User: The target is a bacterial DUF433 domain-containing protein, and the binder is an antibody Fv.

Target sequence: MPPKRIVSRPDVMFGKPCFEGTRIPVDLVVEAIAAGEPVEQVLRAYPRLTAADVRVALLYAAEAVRLEVSHPLAGL

Starting Fv: VH: EVQLVESGGGLVQPGGSLRLSCAASGFTFSRSLLHWVRQAPGKGLEWVASIFIKKSITYYADSVKGRFTISADTSKNTAYLQMNSLRAEDTAVYYCARSSESSSSRRFFSFAYWGQGTLVTVSS VL: DIQMTQSPSSLSASVGDRVTITCRASQSVEAVYAWYQQKPGKAPKLLIYSASNLASGVPSRFSGSRSGTDFTLTISSLQPEDFATYYCQQFDLDEEPWTFGQGTKVEIK

The predicted pose of the binder on its target:
Amino acid sequence: MPPKRIVSRPDVMFGKPCFEGTRIPVDLVVEAIAAGEPVEQVLRAYPRLTAADVRVALLYAAEAVRLEVSHPLAGL
Amino acid sequence: EVQLVESGGGLVQPGGSLRLSCAASGFTFSRSLLHWVRQAPGKGLEWVASIFIKKSITYYADSVKGRFTISADTSKNTAYLQMNSLRAEDTAVYYCARSSESSSSRRFFSFAYWGQGTLVTVSS
Amino acid sequence: DIQMTQSPSSLSASVGDRVTITCRASQSVEAVYAWYQQKPGKAPKLLIYSASNLASGVPSRFSGSRSGTDFTLTISSLQPEDFATYYCQQFDLDEEPWTFGQGTKVEIK
Repeated sequence: MPPKRIVSRPDVMFGKPCFEGTRIPVDLVVEAIAAGEPVEQVLRAYPRLTAADVRVALLYAAEAVRLEVSHPLAGL
Repeated sequence: EVQLVESGGGLVQPGGSLRLSCAASGFTFSRSLLHWVRQAPGKGLEWVASIFIKKSITYYADSVKGRFTISADTSKNTAYLQMNSLRAEDTAVYYCARSSESSSSRRFFSFAYWGQGTLVTVSS
Repeated sequence: DIQMTQSPSSLSASVGDRVTITCRASQSVEAVYAWYQQKPGKAPKLLIYSASNLASGVPSRFSGSRSGTDFTLTISSLQPEDFATYYCQQFDLDEEPWTFGQGTKVEIK
């Protein structure tokens, strides 16, 4: 299956980036992985997602970091 | 410190109207997601309505759609619940609540801050 | 309709006991979960957000977990101040924004 695109729509989840065709915010998935949750556990929580979708969420976060103007870490 | 203070509760007859207020302080009101949650005497919690103030996006429980309106006035840092066509089953303590942080979905959907509640009694 | 069922509806336990409260969704849903504590005459207090994350200032004896459509609140060693009613909460990503379980009353023997 092709991975889902990530879209932000004003009428979906308060405008948060979500997996297209769902109302699943991408940051929920990214934060779960960052907290050490295994991918299999994330997929049980969000059955409409595939392992490819989790990878796309991580790539989305990585691209956001690459496009960011360099700053000291927030909250230091 | 975050504070939410509800007011406007009281006794009202069936079919009547009442407006509740939630005065807010200690956080950026205009960027907040605020909620009304009610609890009938001796019963559990029931979510009623929410407003994302920045975008004026509102949500309602099916039990109150068409009868209740949530709104906010950023100049007064106050949210409101206009309750029309009141019924006996609307009798409850009404709490104002706030999500902890709008930028993190893990925290956005939980209610981290609560007021003390205001009692609404609907009886003839 | 998605329903949230808590079990047990009430329990009595001794100080030091391990207490587990279970909340079950009537169907498998994509959702975010939380737990609240409410003492008589007081507003609810957030304990757990996003199924397993401890809210600020909450003692580490509280924990949350999820397995399938079941999610649990555990108190590893019950203390006298833990006498309260506990509510689970679900935010359904697709349909109804927020649903609370019916509550579990914890009484200390």

What is the site like?

Model: With each chain numbered sequentially, the target offers hydrophobic M13, F14, I24, P25, L28 and Y46, acidic D27, E31 and E37, and basic K16, R23 and R48, spread over loops and helices. All structures and outcomes here come from computation, not experiment. Each variant is built on and compared with the reference, the best design so far.

User: What does heavy-chain F108Y do?

Model: F108Y is predicted to bind worse. Either ring at this CDR-H3 position lies against target F14 and K16, so the contacts do not explain the loss. The added hydroxyl may be costly to bury.

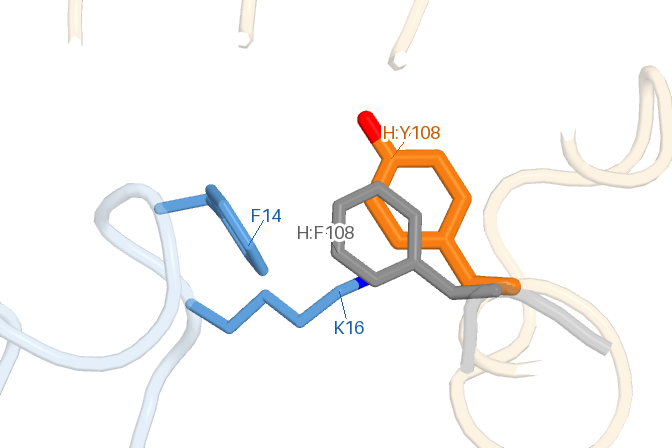
Heavy-chain F108Y beside target F14 and K16, with the old side chain gray, the new one orange and target residues blue. Here and below, any dashes link polar atoms that lie close in one sampled model; only those that persist from model to model count as bonds in the text.

User: And heavy-chain R106L + F109Y + light-chain E30D?

Model: This variant is predicted to destabilize the complex greatly. In the reference, heavy-chain R106 meets target E31, and heavy-chain F109 meets target M13 and F14. Light-chain E30, in CDR-L1, rests against target I24, Y46 and P47 and holds target R48 by a salt bridge and a hydrogen bond to its backbone. The shorter aspartate may not reach, but the variant cannot be placed reliably, and no edit is isolated.

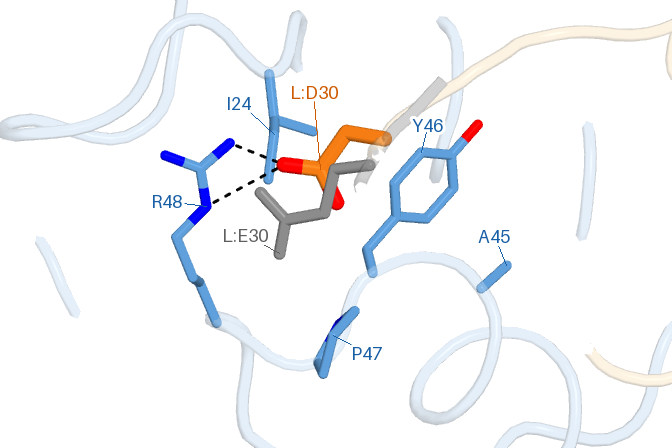
Light-chain E30D with target I24, Y46, P47 and R48.

User: What about heavy-chain S102W + S105N?

Model: The pair is predicted to bind much worse, with no dependable binding geometry. In the reference CDR-H3, S102 only grazes target K16, while S105 sits against target P25 and L28 and hydrogen-bonds to target D27 through side chain and backbone. Larger residues may crowd this stretch.

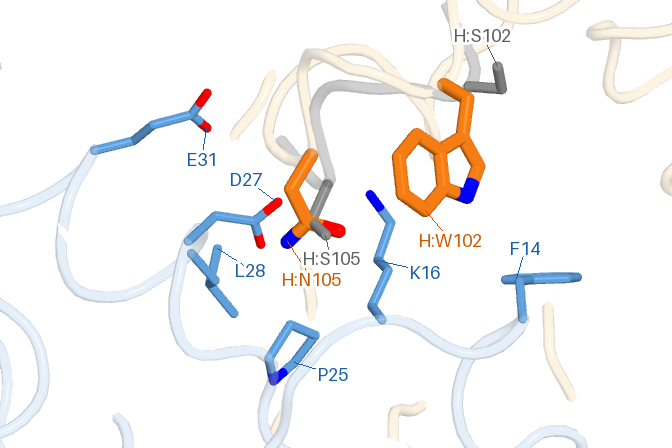
Heavy-chain S102W + S105N near target K16, P25, D27 and L28.

User: How does heavy-chain F52L + R106L + light-chain N53Y fare?

Model: It is predicted to stabilize the complex and becomes the reference. Light-chain N53, in CDR-L2, has no lasting contact, whereas tyrosine reaches target A35 and E37 and hydrogen-bonds to the latter. Heavy-chain L52 and L106 still meet target F14 and E31, respectively. Heavy-chain I57 also joins in at target F14, and heavy-chain S105 leaves target P25, settles against D27 and hydrogen-bonds to K16. The tyrosine's reach plausibly helps, though the credit belongs to the set.

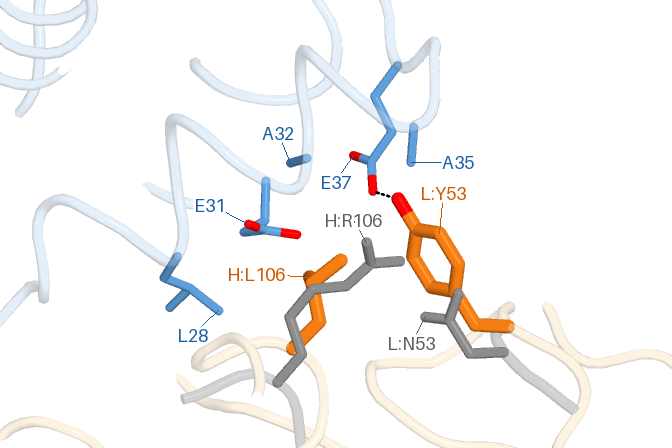
Heavy-chain R106L + light-chain N53Y with target E31, A32, A35 and E37.

User: What happens with light-chain E30R?

Model: E30R is predicted to bind far worse, and its placement is uncertain. It puts a long, positive side chain where glutamate pairs with target R48, probably turning attraction into repulsion.

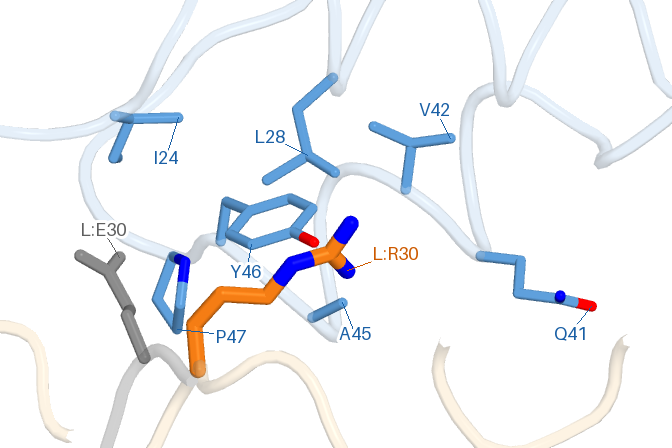
Light-chain E30R, laid onto the earlier design's pose, near target I24, A45, Y46 and P47.

User: And heavy-chain F109R + light-chain Y53F + D94Q?

Model: These edits are predicted to destabilize the complex severely, leaving no trustworthy structure. Judging from the reference, heavy-chain R109 would bring charge to hydrophobic target M13 and P25. Light-chain F53 lacks the hydroxyl that bonds to target E37, and light-chain Q94 cannot keep the salt bridge to target R48. Any of these could contribute.

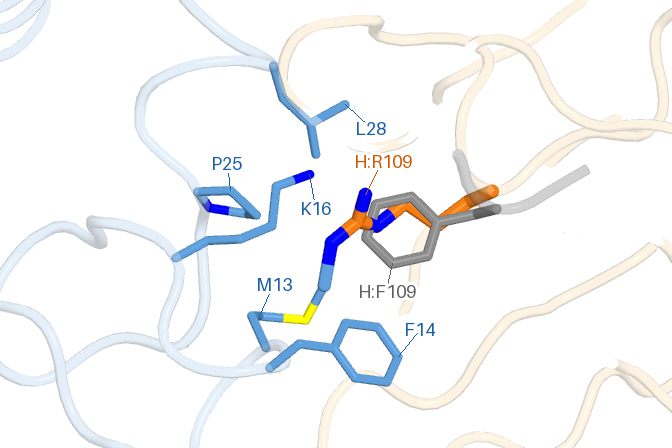
Heavy-chain F109R among target M13, F14, P25 and L28.

User: What does heavy-chain S105A do?

Model: S105A is predicted to bind better and is carried forward. Serine's hydrogen bonds to target K16 and D27 disappear, but alanine stays against target D27 and L28, touches E31 and bonds to it through its own backbone. A small nonpolar group may fit this helix surface better, without the cost of stripping water from a hydroxyl.

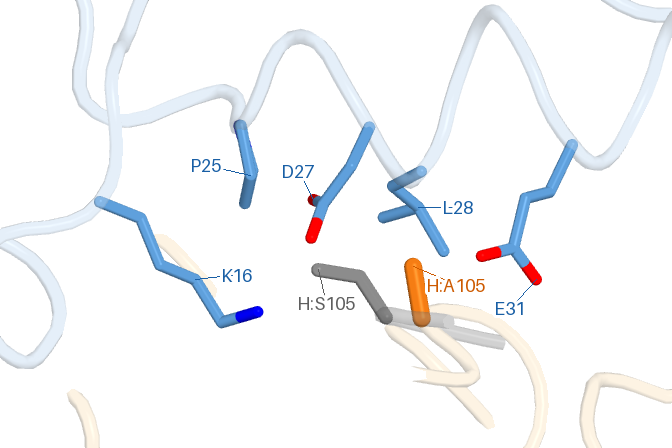
Heavy-chain S105A beside target K16, D27, L28 and E31.

User: What about heavy-chain L106W + F108E?

Model: This variant is predicted to bind much worse and has no reliable placement. Tryptophan may be too bulky where leucine meets target E31 and A32. Glutamate could in principle pair with target K16, but it removes the ring lying against target F14. The two effects cannot be separated.

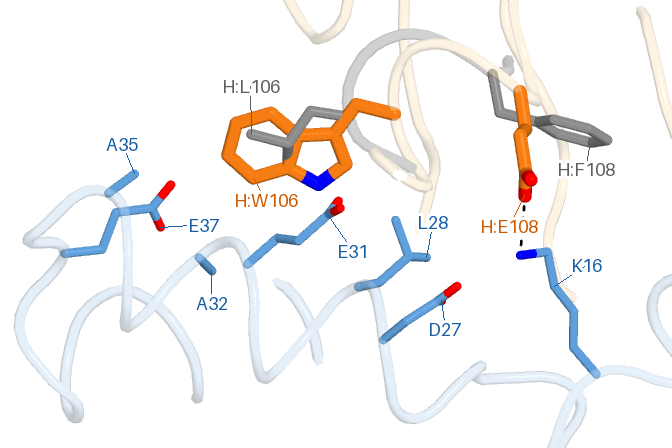
Heavy-chain L106W + F108E with target K16, E31 and A32.

User: And heavy-chain Y59S + light-chain L93Y?

Model: Together they are predicted to destabilize the complex strongly. Heavy-chain S59 still touches target F14, though with a much smaller side chain. Light-chain Y93, in CDR-L3, keeps leucine's contacts with target M13, I24 and P25 and its backbone bond to R23, but leans onto R23 and loses Y46. Poorer hydrophobic fit at either position may be responsible.

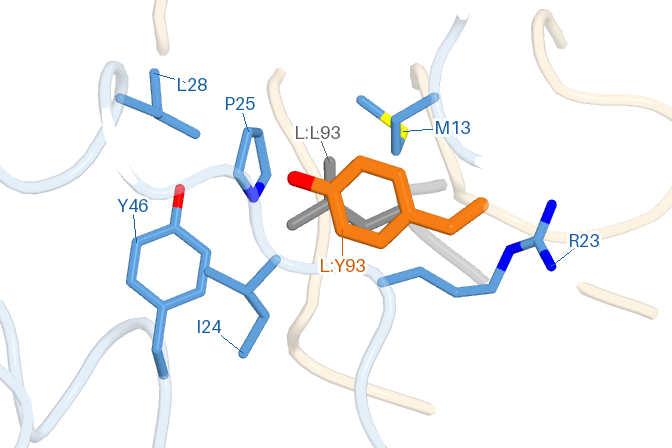
Light-chain L93Y among target M13, R23, I24, P25 and Y46.

User: How does heavy-chain K54S fare?

Model: K54S is predicted to bind about equally well, so the reference stays. Neither residue at this CDR-H2 position keeps in contact with the target.

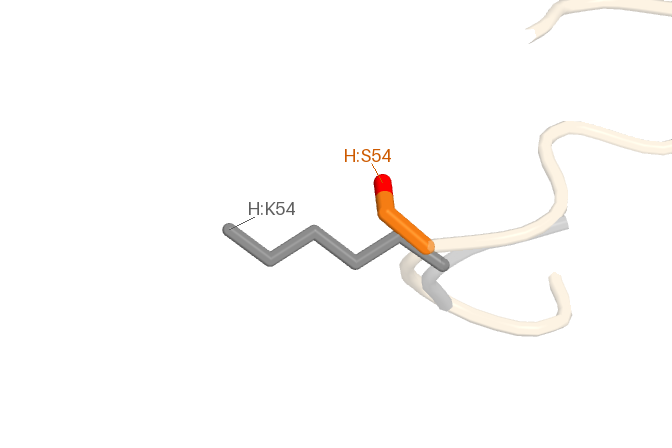
Heavy-chain K54S, with no target residue close enough to draw.

User: What about light-chain Y53K + L93F?

Model: The pair is predicted to bind worse. Lysine gives up tyrosine's contact with target A35 and hydrogen bond to E37, despite its complementary charge. Phenylalanine adds contact with target R23 and L28 but loses the backbone bond to R23, while heavy-chain L106 shifts from target E31 to L28. The added packing apparently does not repay the losses.

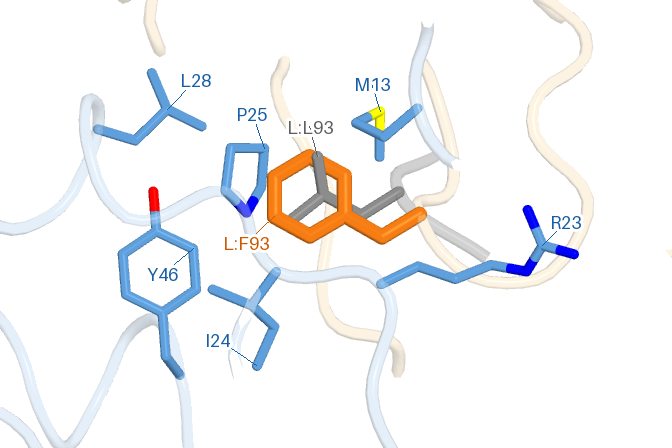
Light-chain L93F with target M13, R23, L28 and Y46.

User: And heavy-chain A112D?

Model: A112D is predicted to leave stability essentially unchanged and is not kept. Neither alanine nor aspartate engages the target from this part of CDR-H3.

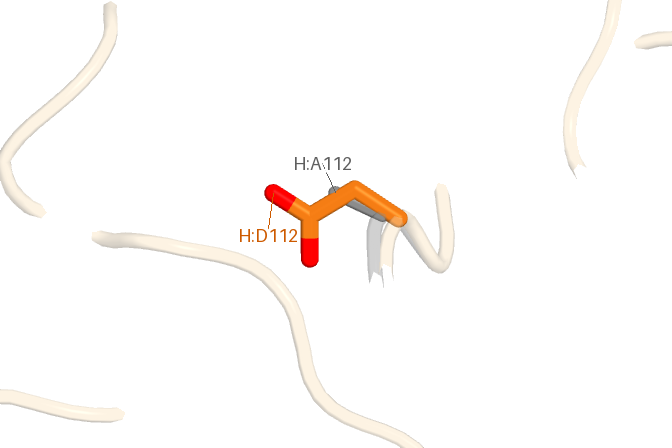
Heavy-chain A112D, with no target residue within drawing range.

User: What does heavy-chain I57S + light-chain P97V do?

Model: It is predicted to stabilize the complex greatly and becomes the reference. Serine drops isoleucine's contact with target F14, while heavy-chain F109 gains one there. Light-chain position 97 has no persistent contact before or after. The contacts do not readily explain so large a gain; either edit might let the neighbouring loops settle better.

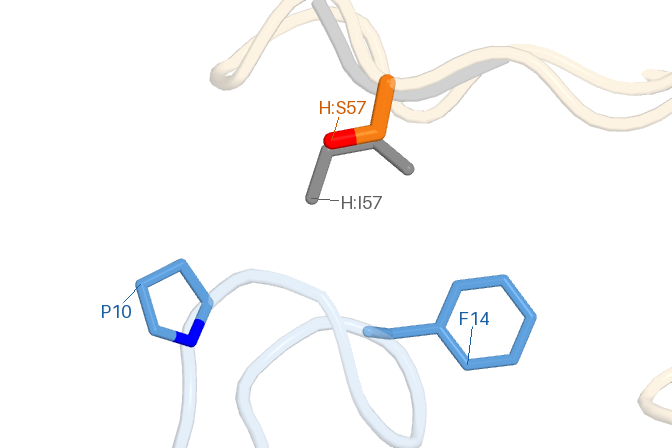
Heavy-chain I57S near target P10 and F14.

User: How about heavy-chain L52I + Y59G + light-chain E30F?

Model: This variant is predicted to bind far worse. Heavy-chain I52 still meets target F14, but heavy-chain positions 59, 33 and 109 all lose it. Light-chain F30 touches target I24 and Y46 without glutamate's hold on P47 and R48, and light-chain L93 loses target I24. Both the F14 and R48 regions of the interface appear to suffer.

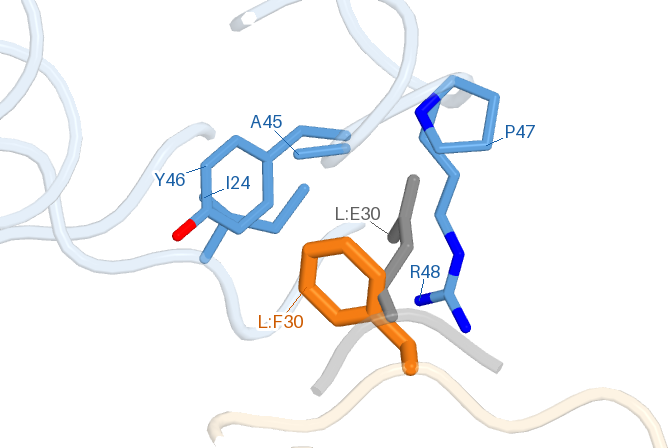
Light-chain E30F beside target I24, Y46, P47 and R48.

User: And light-chain E30R + E96R?

Model: These edits are predicted to destabilize the complex sharply, with no credible arrangement emerging. In the reference, light-chain E30 pairs with target R48, while light-chain E96 pairs with target R23, touches M13 and bonds to its backbone. Both arginines would probably face like charges, although E30R already does great harm alone, so E96R's share is unknown.

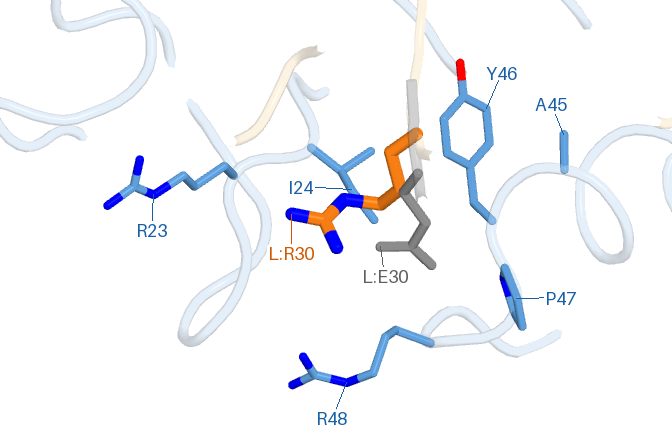
Light-chain E30R with target R23, I24, Y46 and R48.

User: What happens with heavy-chain K55M + F109I + light-chain E30F?

Model: The combination is predicted to bind much worse. Methionine loses lysine's hydrogen bond to the target F14 backbone and only brushes P10. Isoleucine keeps target F14 but loses M13 and L28. Light-chain F30 lies along target A45 to R48 without glutamate's polar bonds. CDR-H3 also rearranges: heavy-chain S102 and S104 bond to target K16 and D27, respectively, while heavy-chain A105 leaves target D27 and E31 for K16. These new contacts seemingly do not compensate.

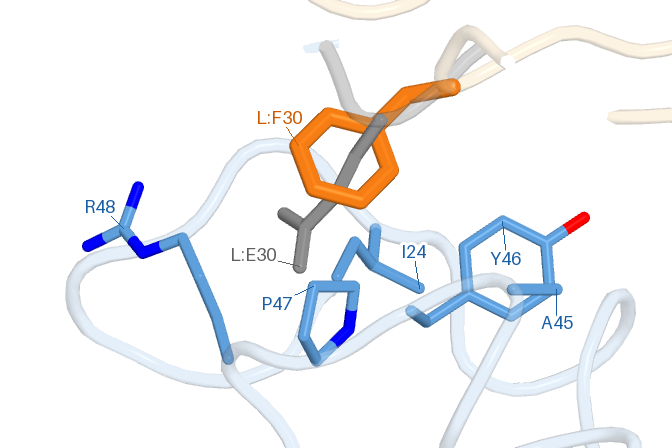
Light-chain E30F near target A45, Y46, P47 and R48.

User: Which design is best overall?

Model: The one carrying heavy-chain F52L + I57S + S105A + R106L + light-chain N53Y + P97V. It is predicted to bind far better than the start, with a confidently modelled interface.

Final Fv: VH: EVQLVESGGGLVQPGGSLRLSCAASGFTFSRSLLHWVRQAPGKGLEWVASILIKKSSTYYADSVKGRFTISADTSKNTAYLQMNSLRAEDTAVYYCARSSESSSALRFFSFAYWGQGTLVTVSS VL: DIQMTQSPSSLSASVGDRVTITCRASQSVEAVYAWYQQKPGKAPKLLIYSASYLASGVPSRFSGSRSGTDFTLTISSLQPEDFATYYCQQFDLDEEVWTFGQGTKVEIK

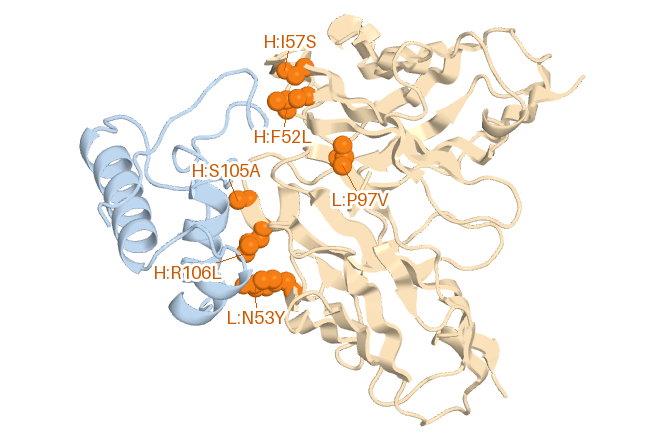
The whole final complex, with the target pale blue, the binder pale orange and side chains that differ from the start as orange spheres.

User: What does this target want from a binder?

Model: The predictions favor a hydrophobic enclosure of target M13 and F14, built from heavy-chain L33, L52, Y59, F108 and F109 and light-chain F91, L93 and W98, with heavy-chain K55 bonding to the target backbone. They favor acids at light-chain 30, 94 and 96, facing target R48 and R23. Around target E31, they favor a small alanine at heavy-chain 105 and, on evidence from combined edits, leucine at heavy-chain 106 and a tyrosine at light-chain 53 that reaches target E37.

Single edits argue against arginine at light-chain 30 and tyrosine at heavy-chain 108. Less directly, combined edits argue against other replacements of light-chain E30, charge at heavy-chain 108 or 109, shrinking heavy-chain Y59, aromatic rings at light-chain 93, and tryptophan at heavy-chain 102 or 106.